The target was Cys-tRNA(Pro)/Cys-tRNA(Cys) deacylase.

Target sequence: MKKTNAMRILDSKKIAYDEIEYDTSKGISGVDVAISTGENPANVYKTLVTYSKDKEYFVFVVPVGCELDLKKAANVAKTKKIDMLPQKELLNLTGYVHGGCSPIGMKKLFKTFIDISAKGKEYIFVSGGKVGLQVKINPDDILKVTNVKYEDIVK

Starting minibinder: SLERKQKIMRKKFEKFFDEQEDLDKKEFEGSKEKLLEILDASMAENQDDPEEAEKQYVEAAENNLNLSEENMKAVRKFGKVVAKEMKKLLKNQ

Backbone model:
Amino acid sequence: MKKTNAMRILDSKKIAYDEIEYDTSKGISGVDVAISTGENPANVYKTLVTYSKDKEYFVFVVPVGCELDLKKAANVAKTKKIDMLPQKELLNLTGYVHGGCSPIGMKKLFKTFIDISAKGKEYIFVSGGKVGLQVKINPDDILKVTNVKYEDIVK
Amino acid sequence: SLERKQKIMRKKFEKFFDEQEDLDKKEFEGSKEKLLEILDASMAENQDDPEEAEKQYVEAAENNLNLSEENMKAVRKFGKVVAKEMKKLLKNQ
């Protein structure tokens, strides 16, 4: 398998991670991914891209079973209002498609927030930057490769 | 409009891939929505540059999907259709 941009960044920083390939035939939603991998959904995180009216972009990493709280998200991002990025804009902005969006290795470095639920966990699973690929990684190591903080951001 | 051009190209996509004999059709059906997402994005980013639209379409598919060699060959062939059809659409402006 070709290395993704996420994996190349992790390798360049000598950060340990495991690659998890999963079958996409039954769907690619975050819950579908947890089912396909056999992992506890509480340890599987989805990456959500948002924007403000000033064309600032913010990345939120939340458990696949949770919903991003847009009011909490706007507050931690220090902006008045945040909306979900339209799916059609994701590829050109981040370099990733829906269902393959990693918080690691986007085209630009965006302010990123990981839900507080990940803090203290030995590992979480996030997209590896390709549909059908996850990485098992210590969430503190994501802080080493992107502009990220732990915050309370779920409903 | 971009939406009209994207609609035209999606019809070309459907016809092209329906006609491919060496395609792994199960894999293709599982990837079709993502390929269409990539197609729309590549055209939107490169409205006046058919060659760059082709390049980005093929590269994004290769980078974001784990397609078999047989299906990736078909994707590259359709990339040439993207450039050709976009050139035609620009001439008719």

Every structure and binding outcome here was computed, not measured in an experiment.

The first step, A41N, was flagged as probably far looser than the starting design. In the binder's helix 2, Ala41 had rested against target Leu91 and hydrogen-bonded through its backbone to target Asn92. With asparagine, the binder could not be placed reliably, perhaps because a larger, polar side chain suited the leucine surface poorly. The starting design remained the current lead.

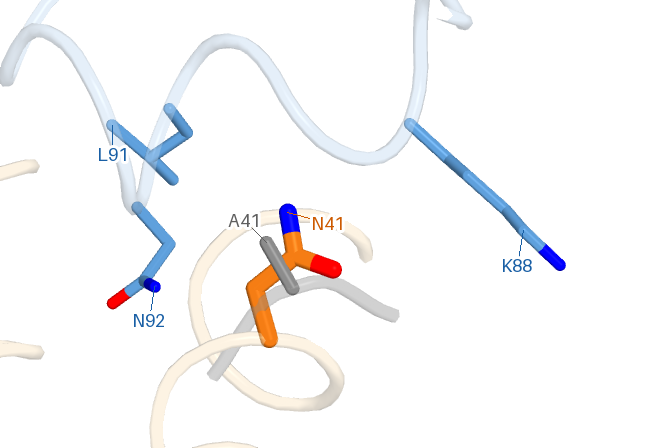
A41N beside target Lys88, Leu91 and Asn92, with the old side chain gray, the new one orange and target residues blue. Dashes in these pictures mark polar contacts in a single prediction; the text follows the consensus of the predictions, so the two can differ.

D18A, S31L and A61V were checked together and looked like an upgrade in predicted binding. None of the original residues had touched the target consistently. Afterward only Leu31, in helix 2, reached it, grazing target Thr24 and Val131. Leucine may have extended the nonpolar edge of the interface, but its contribution was not isolated. All three mutations were carried forward.

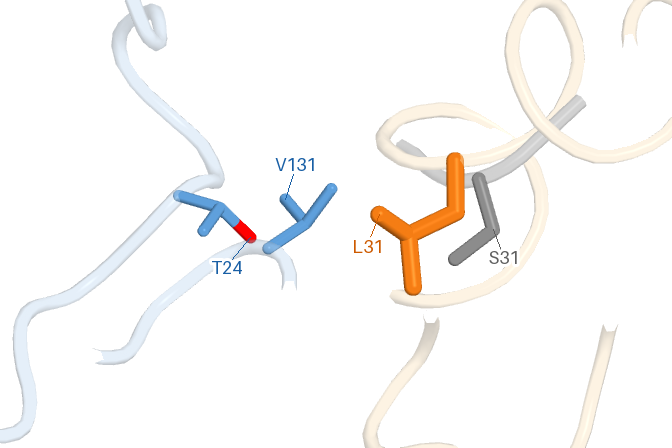
S31L with target Thr24 and Val131.

If tested, the combination of A41S, Y57F and E70P was expected to fall far behind the current lead. It gave no dependable bound arrangement and was dropped. Serine put a hydroxyl where Ala41 had met target Leu91. Binder Tyr57 and Glu70 had lacked steady target contacts, though proline could have disturbed helix 4. The blame could not be assigned to one mutation.

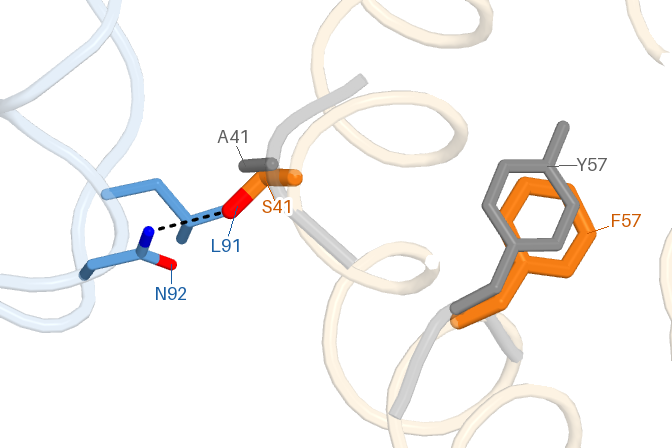
A41S and Y57F with target Leu91 and Asn92.

For the Y57F, N64L and K88E variant, predicted binding deteriorated sharply. Of these binder positions, only Asn64 in helix 3 had engaged the target. It had hydrogen-bonded to the backbone of Gly95 and Val97, leaned on Val97 and paired backbone to backbone with Val131. Leucine cannot make side-chain hydrogen bonds, but with three mutations and no trustworthy complex, the cause stayed open. None was kept.

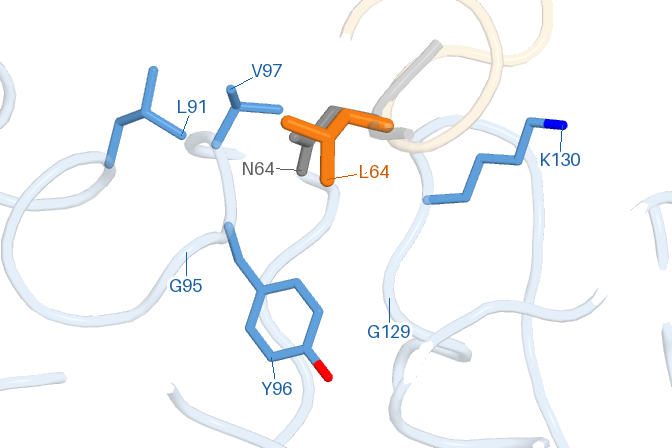
N64L among target Leu91, Gly95, Tyr96, Val97, Gly129 and Lys130.

Variant S42T behaved as an improved binder in the prediction and became the current lead. Ser42, in helix 2, had made no lasting target contact, whereas threonine brushed target Leu91. Its extra methyl group may have added a little nonpolar coverage, although so faint a contact was only a partial explanation.

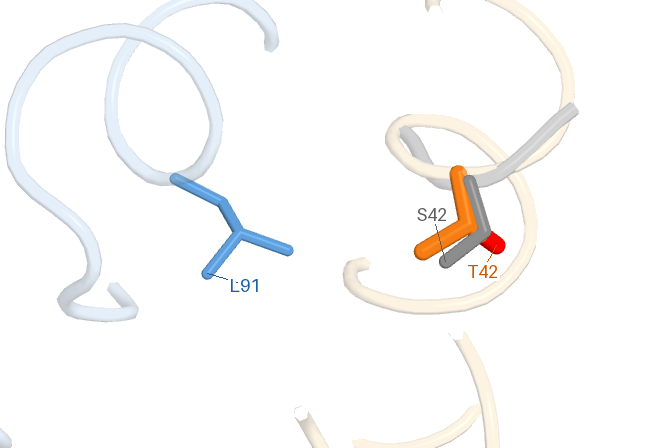
S42T next to target Leu91.

K34N was flagged as probably much tighter than the current lead, and was adopted. Lys34, in helix 2, had lain against target Ile28 and Val131 and hydrogen-bonded to the backbone of target His98. Asparagine kept only the hydrogen bond. Elsewhere, binder Lys26, Leu31 and Asn66 gained packing against target Ser25, Val131 and Lys130, respectively. Binder Ala60 lost touch with target Leu91, and binder Asn64 lost its bond to the target's Val97 backbone. One reading was that a shorter side chain reached the same backbone partner while letting the binder settle differently.

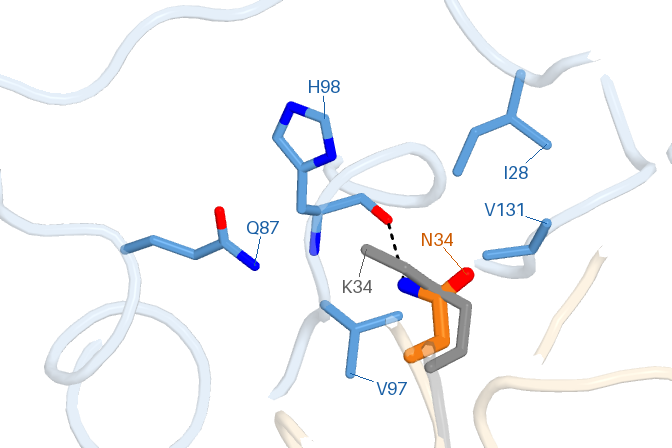
K34N with target Ile28, Gln87, Val97, His98 and Val131.

Checked together, K26H, N34D and L65D looked like a major downgrade in predicted binding, and were discarded. Binder Lys26 had touched target Ser25, binder Asn34 had bonded to the target's His98 backbone, and Leu65, in a binder loop, had covered target Val131. No credible complex emerged. Aspartate lacks asparagine's side-chain hydrogen-bond donor and is costly to bury against valine, so either new charge could have hurt, as could the histidine.

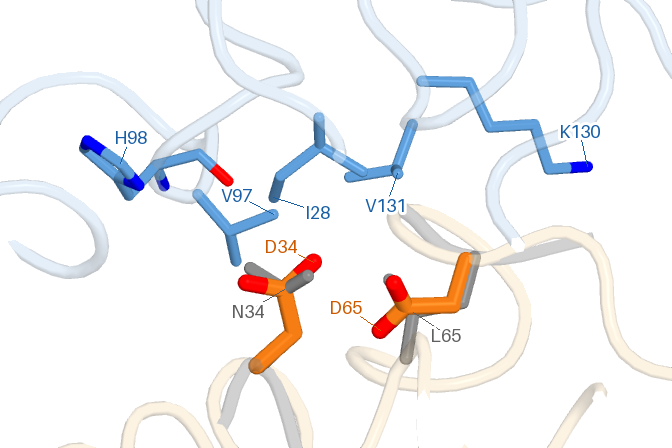
N34D and L65D, laid onto the earlier design's pose, with target Ile28, Val97, His98, Lys130 and Val131.

If tested alone, N64L was expected to come out behind the current lead, so it was not retained. Like asparagine, leucine sat against target Val97 and kept the backbone pairing with target Val131. Farther away, binder Ala41 lost its hydrogen bond to target Asn92, while binder Leu31 reached target Thr24 and binder Asn66 gained a backbone bond to Val131. The site may have preferred a polar amide, but the local contacts did not explain the decline.

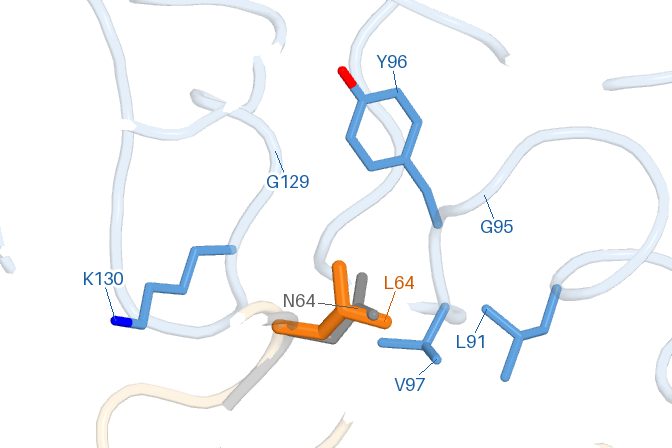
N64L with target Leu91, Gly95, Tyr96, Val97, Gly129 and Lys130.

For the N66M variant, predicted binding persisted about unchanged. Asn66, in the binder loop, had touched target Met1 and Lys130. Methionine kept both, reached target Glu21 and Gly132, and added a backbone pairing with target Val131, while binder Leu31 picked up target Thr24. The broader contact brought no clear advantage, and asparagine stayed.

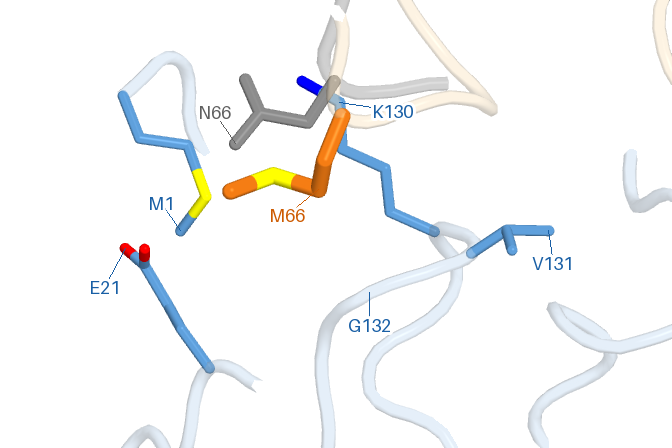
N66M with target Met1, Glu21, Lys130, Val131 and Gly132.

Variant E45N behaved as a compromised binder in the prediction. Glu45, in helix 2, had both hydrogen-bonded to target Asn92 and lain against it. Asparagine preserved the bond but not the packing, and binder Ala41 lost its backbone bond to the same residue. Glutamate's longer reach may have helped seat this end of the helix, and it was kept.

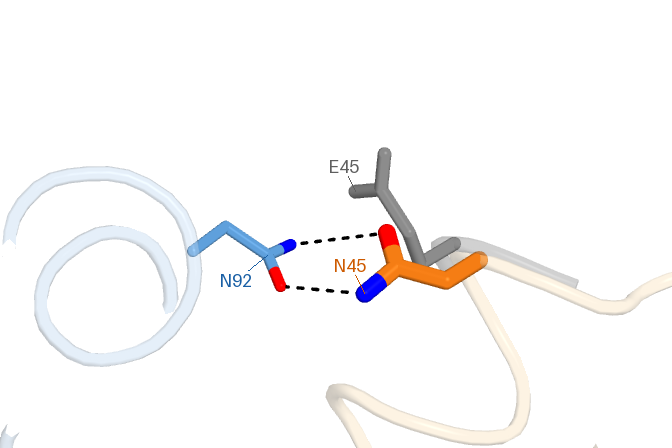
E45N beside target Asn92.

L65W was flagged as probably far looser than the current lead. The binder's loop leucine had fitted against target Val131, but with tryptophan no convincing placement was found. Both side chains are hydrophobic, so the broad, rigid ring plausibly had an unsuitable size or shape. Leu65 stayed.

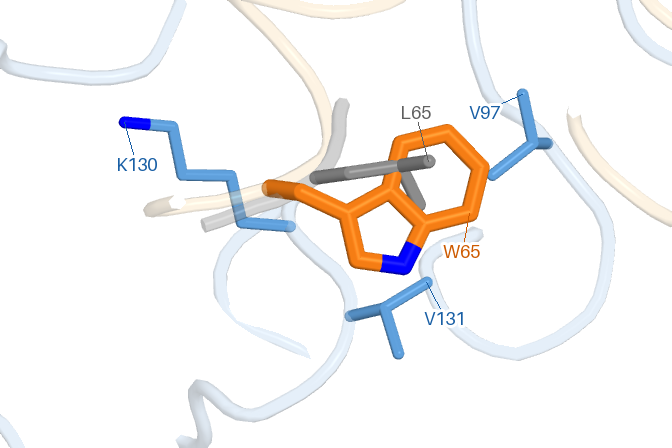
L65W with target Val97, Lys130 and Val131.

A41V, checked computationally, looked like a large downgrade and was set aside. Valine still touched target Leu91, but the backbone bond to target Asn92 disappeared. Binder Ile38 also lost Leu91, although binder Leu31 gained target Thr24. Valine branches close to the backbone and may have wedged helix 2 away from a surface that alanine let it approach.

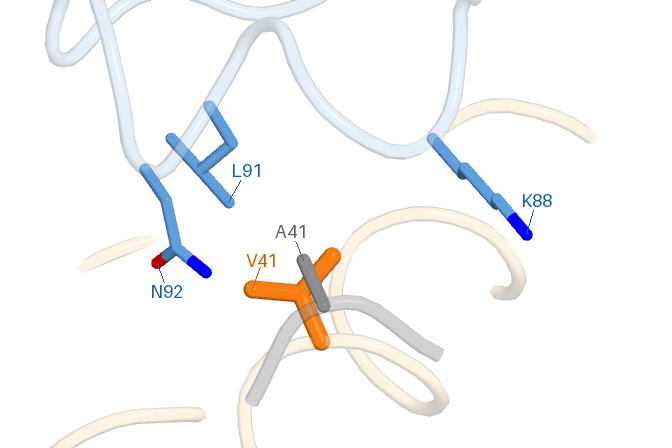
A41V with target Lys88, Leu91 and Asn92.

If tested, N66W was expected to trail the current lead by a wide margin, and it was dropped. Tryptophan retained the loop's contacts with target Met1 and Lys130 and spread onto target Glu21, Gly132 and Leu133. These additions did not account for the result. Since flexible methionine had been tolerated, fitting a rigid ring may have carried a cost in strain.

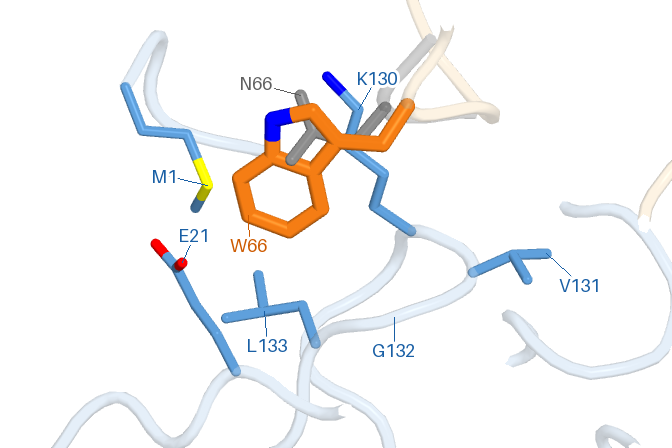
N66W among target Met1, Glu21, Lys130, Val131, Gly132 and Leu133.

For the E37L, I38E and E45D variant, predicted binding deteriorated greatly, leaving no reliable complex. All three mutations lay in helix 2. Glu37 had touched target Val97 and bonded to the target's His98 backbone, a bond leucine's side chain could not supply. I38E put a charge where isoleucine had met target Leu91 and Val97, and E45D shortened the reach toward target Asn92. Any of these could have contributed, and none was kept.

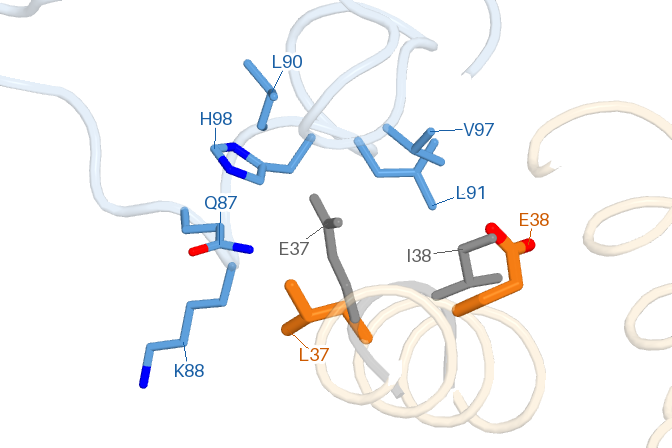
E37L and I38E with target Gln87, Lys88, Leu90, Leu91, Val97 and His98.

Variant A41L behaved as a severely compromised binder in the prediction and was rejected. Leucine touched target Leu91 and Asn92 but lacked alanine's backbone bond to Asn92, and binder Glu45 lost its bond there too. Binder Glu37 left target Val97 and His98 for a hydrogen bond to target Gln87. Binder Asn34 gained packing with Val97, and binder Asn66 a backbone bond with target Val131. As with valine, extra bulk seemed to have shifted the helix.

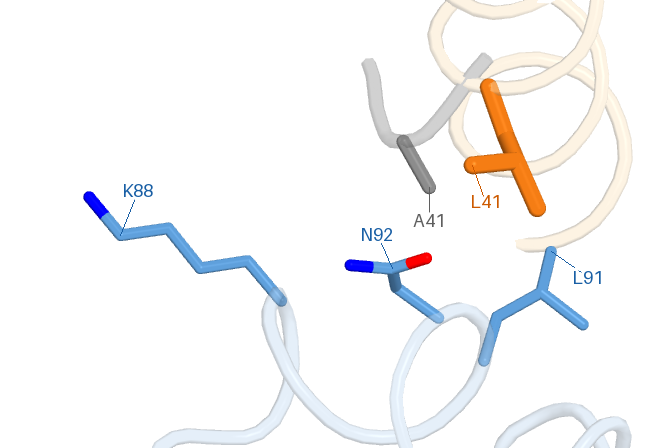
A41L with target Lys88, Leu91 and Asn92.

The best design overall carried D18A, S31L, K34N, S42T and A61V. Its interface was modelled with confidence, and it was predicted to bind far better than the start.

Final sequence: SLERKQKIMRKKFEKFFAEQEDLDKKEFEGLKENLLEILDATMAENQDDPEEAEKQYVEAVENNLNLSEENMKAVRKFGKVVAKEMKKLLKNQ

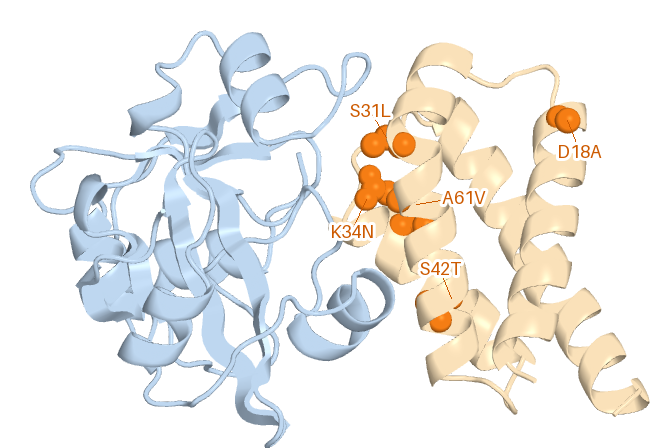
The final complex, with the target pale blue, the binder pale orange and side chains that differ from the start as orange spheres.

The predictions favored a binder whose helix 2 lay close against target Leu91, Asn92, Val97 and His98. On the binder, that meant a small alanine at 41, a hydrophobic isoleucine at 38, and long, hydrogen-bonding glutamates at 37 and 45, though 37 and 38 were never varied alone. The clearest gain came from a short, neutral asparagine at 34, bonded to the target's backbone. Threonine was preferred to serine at 42, while leucine at 31 was supported only as part of a group.

Around target Val97, Lys130 and Val131, the predictions favored asparagine at binder position 64, a medium-sized nonpolar leucine at 65, and either asparagine or methionine at 66. They argued against anything larger than alanine at 41, a shorter side chain at 45, leucine at 64, tryptophan at 65 or 66 and, less certainly, negative charge at 34, 38 or 65.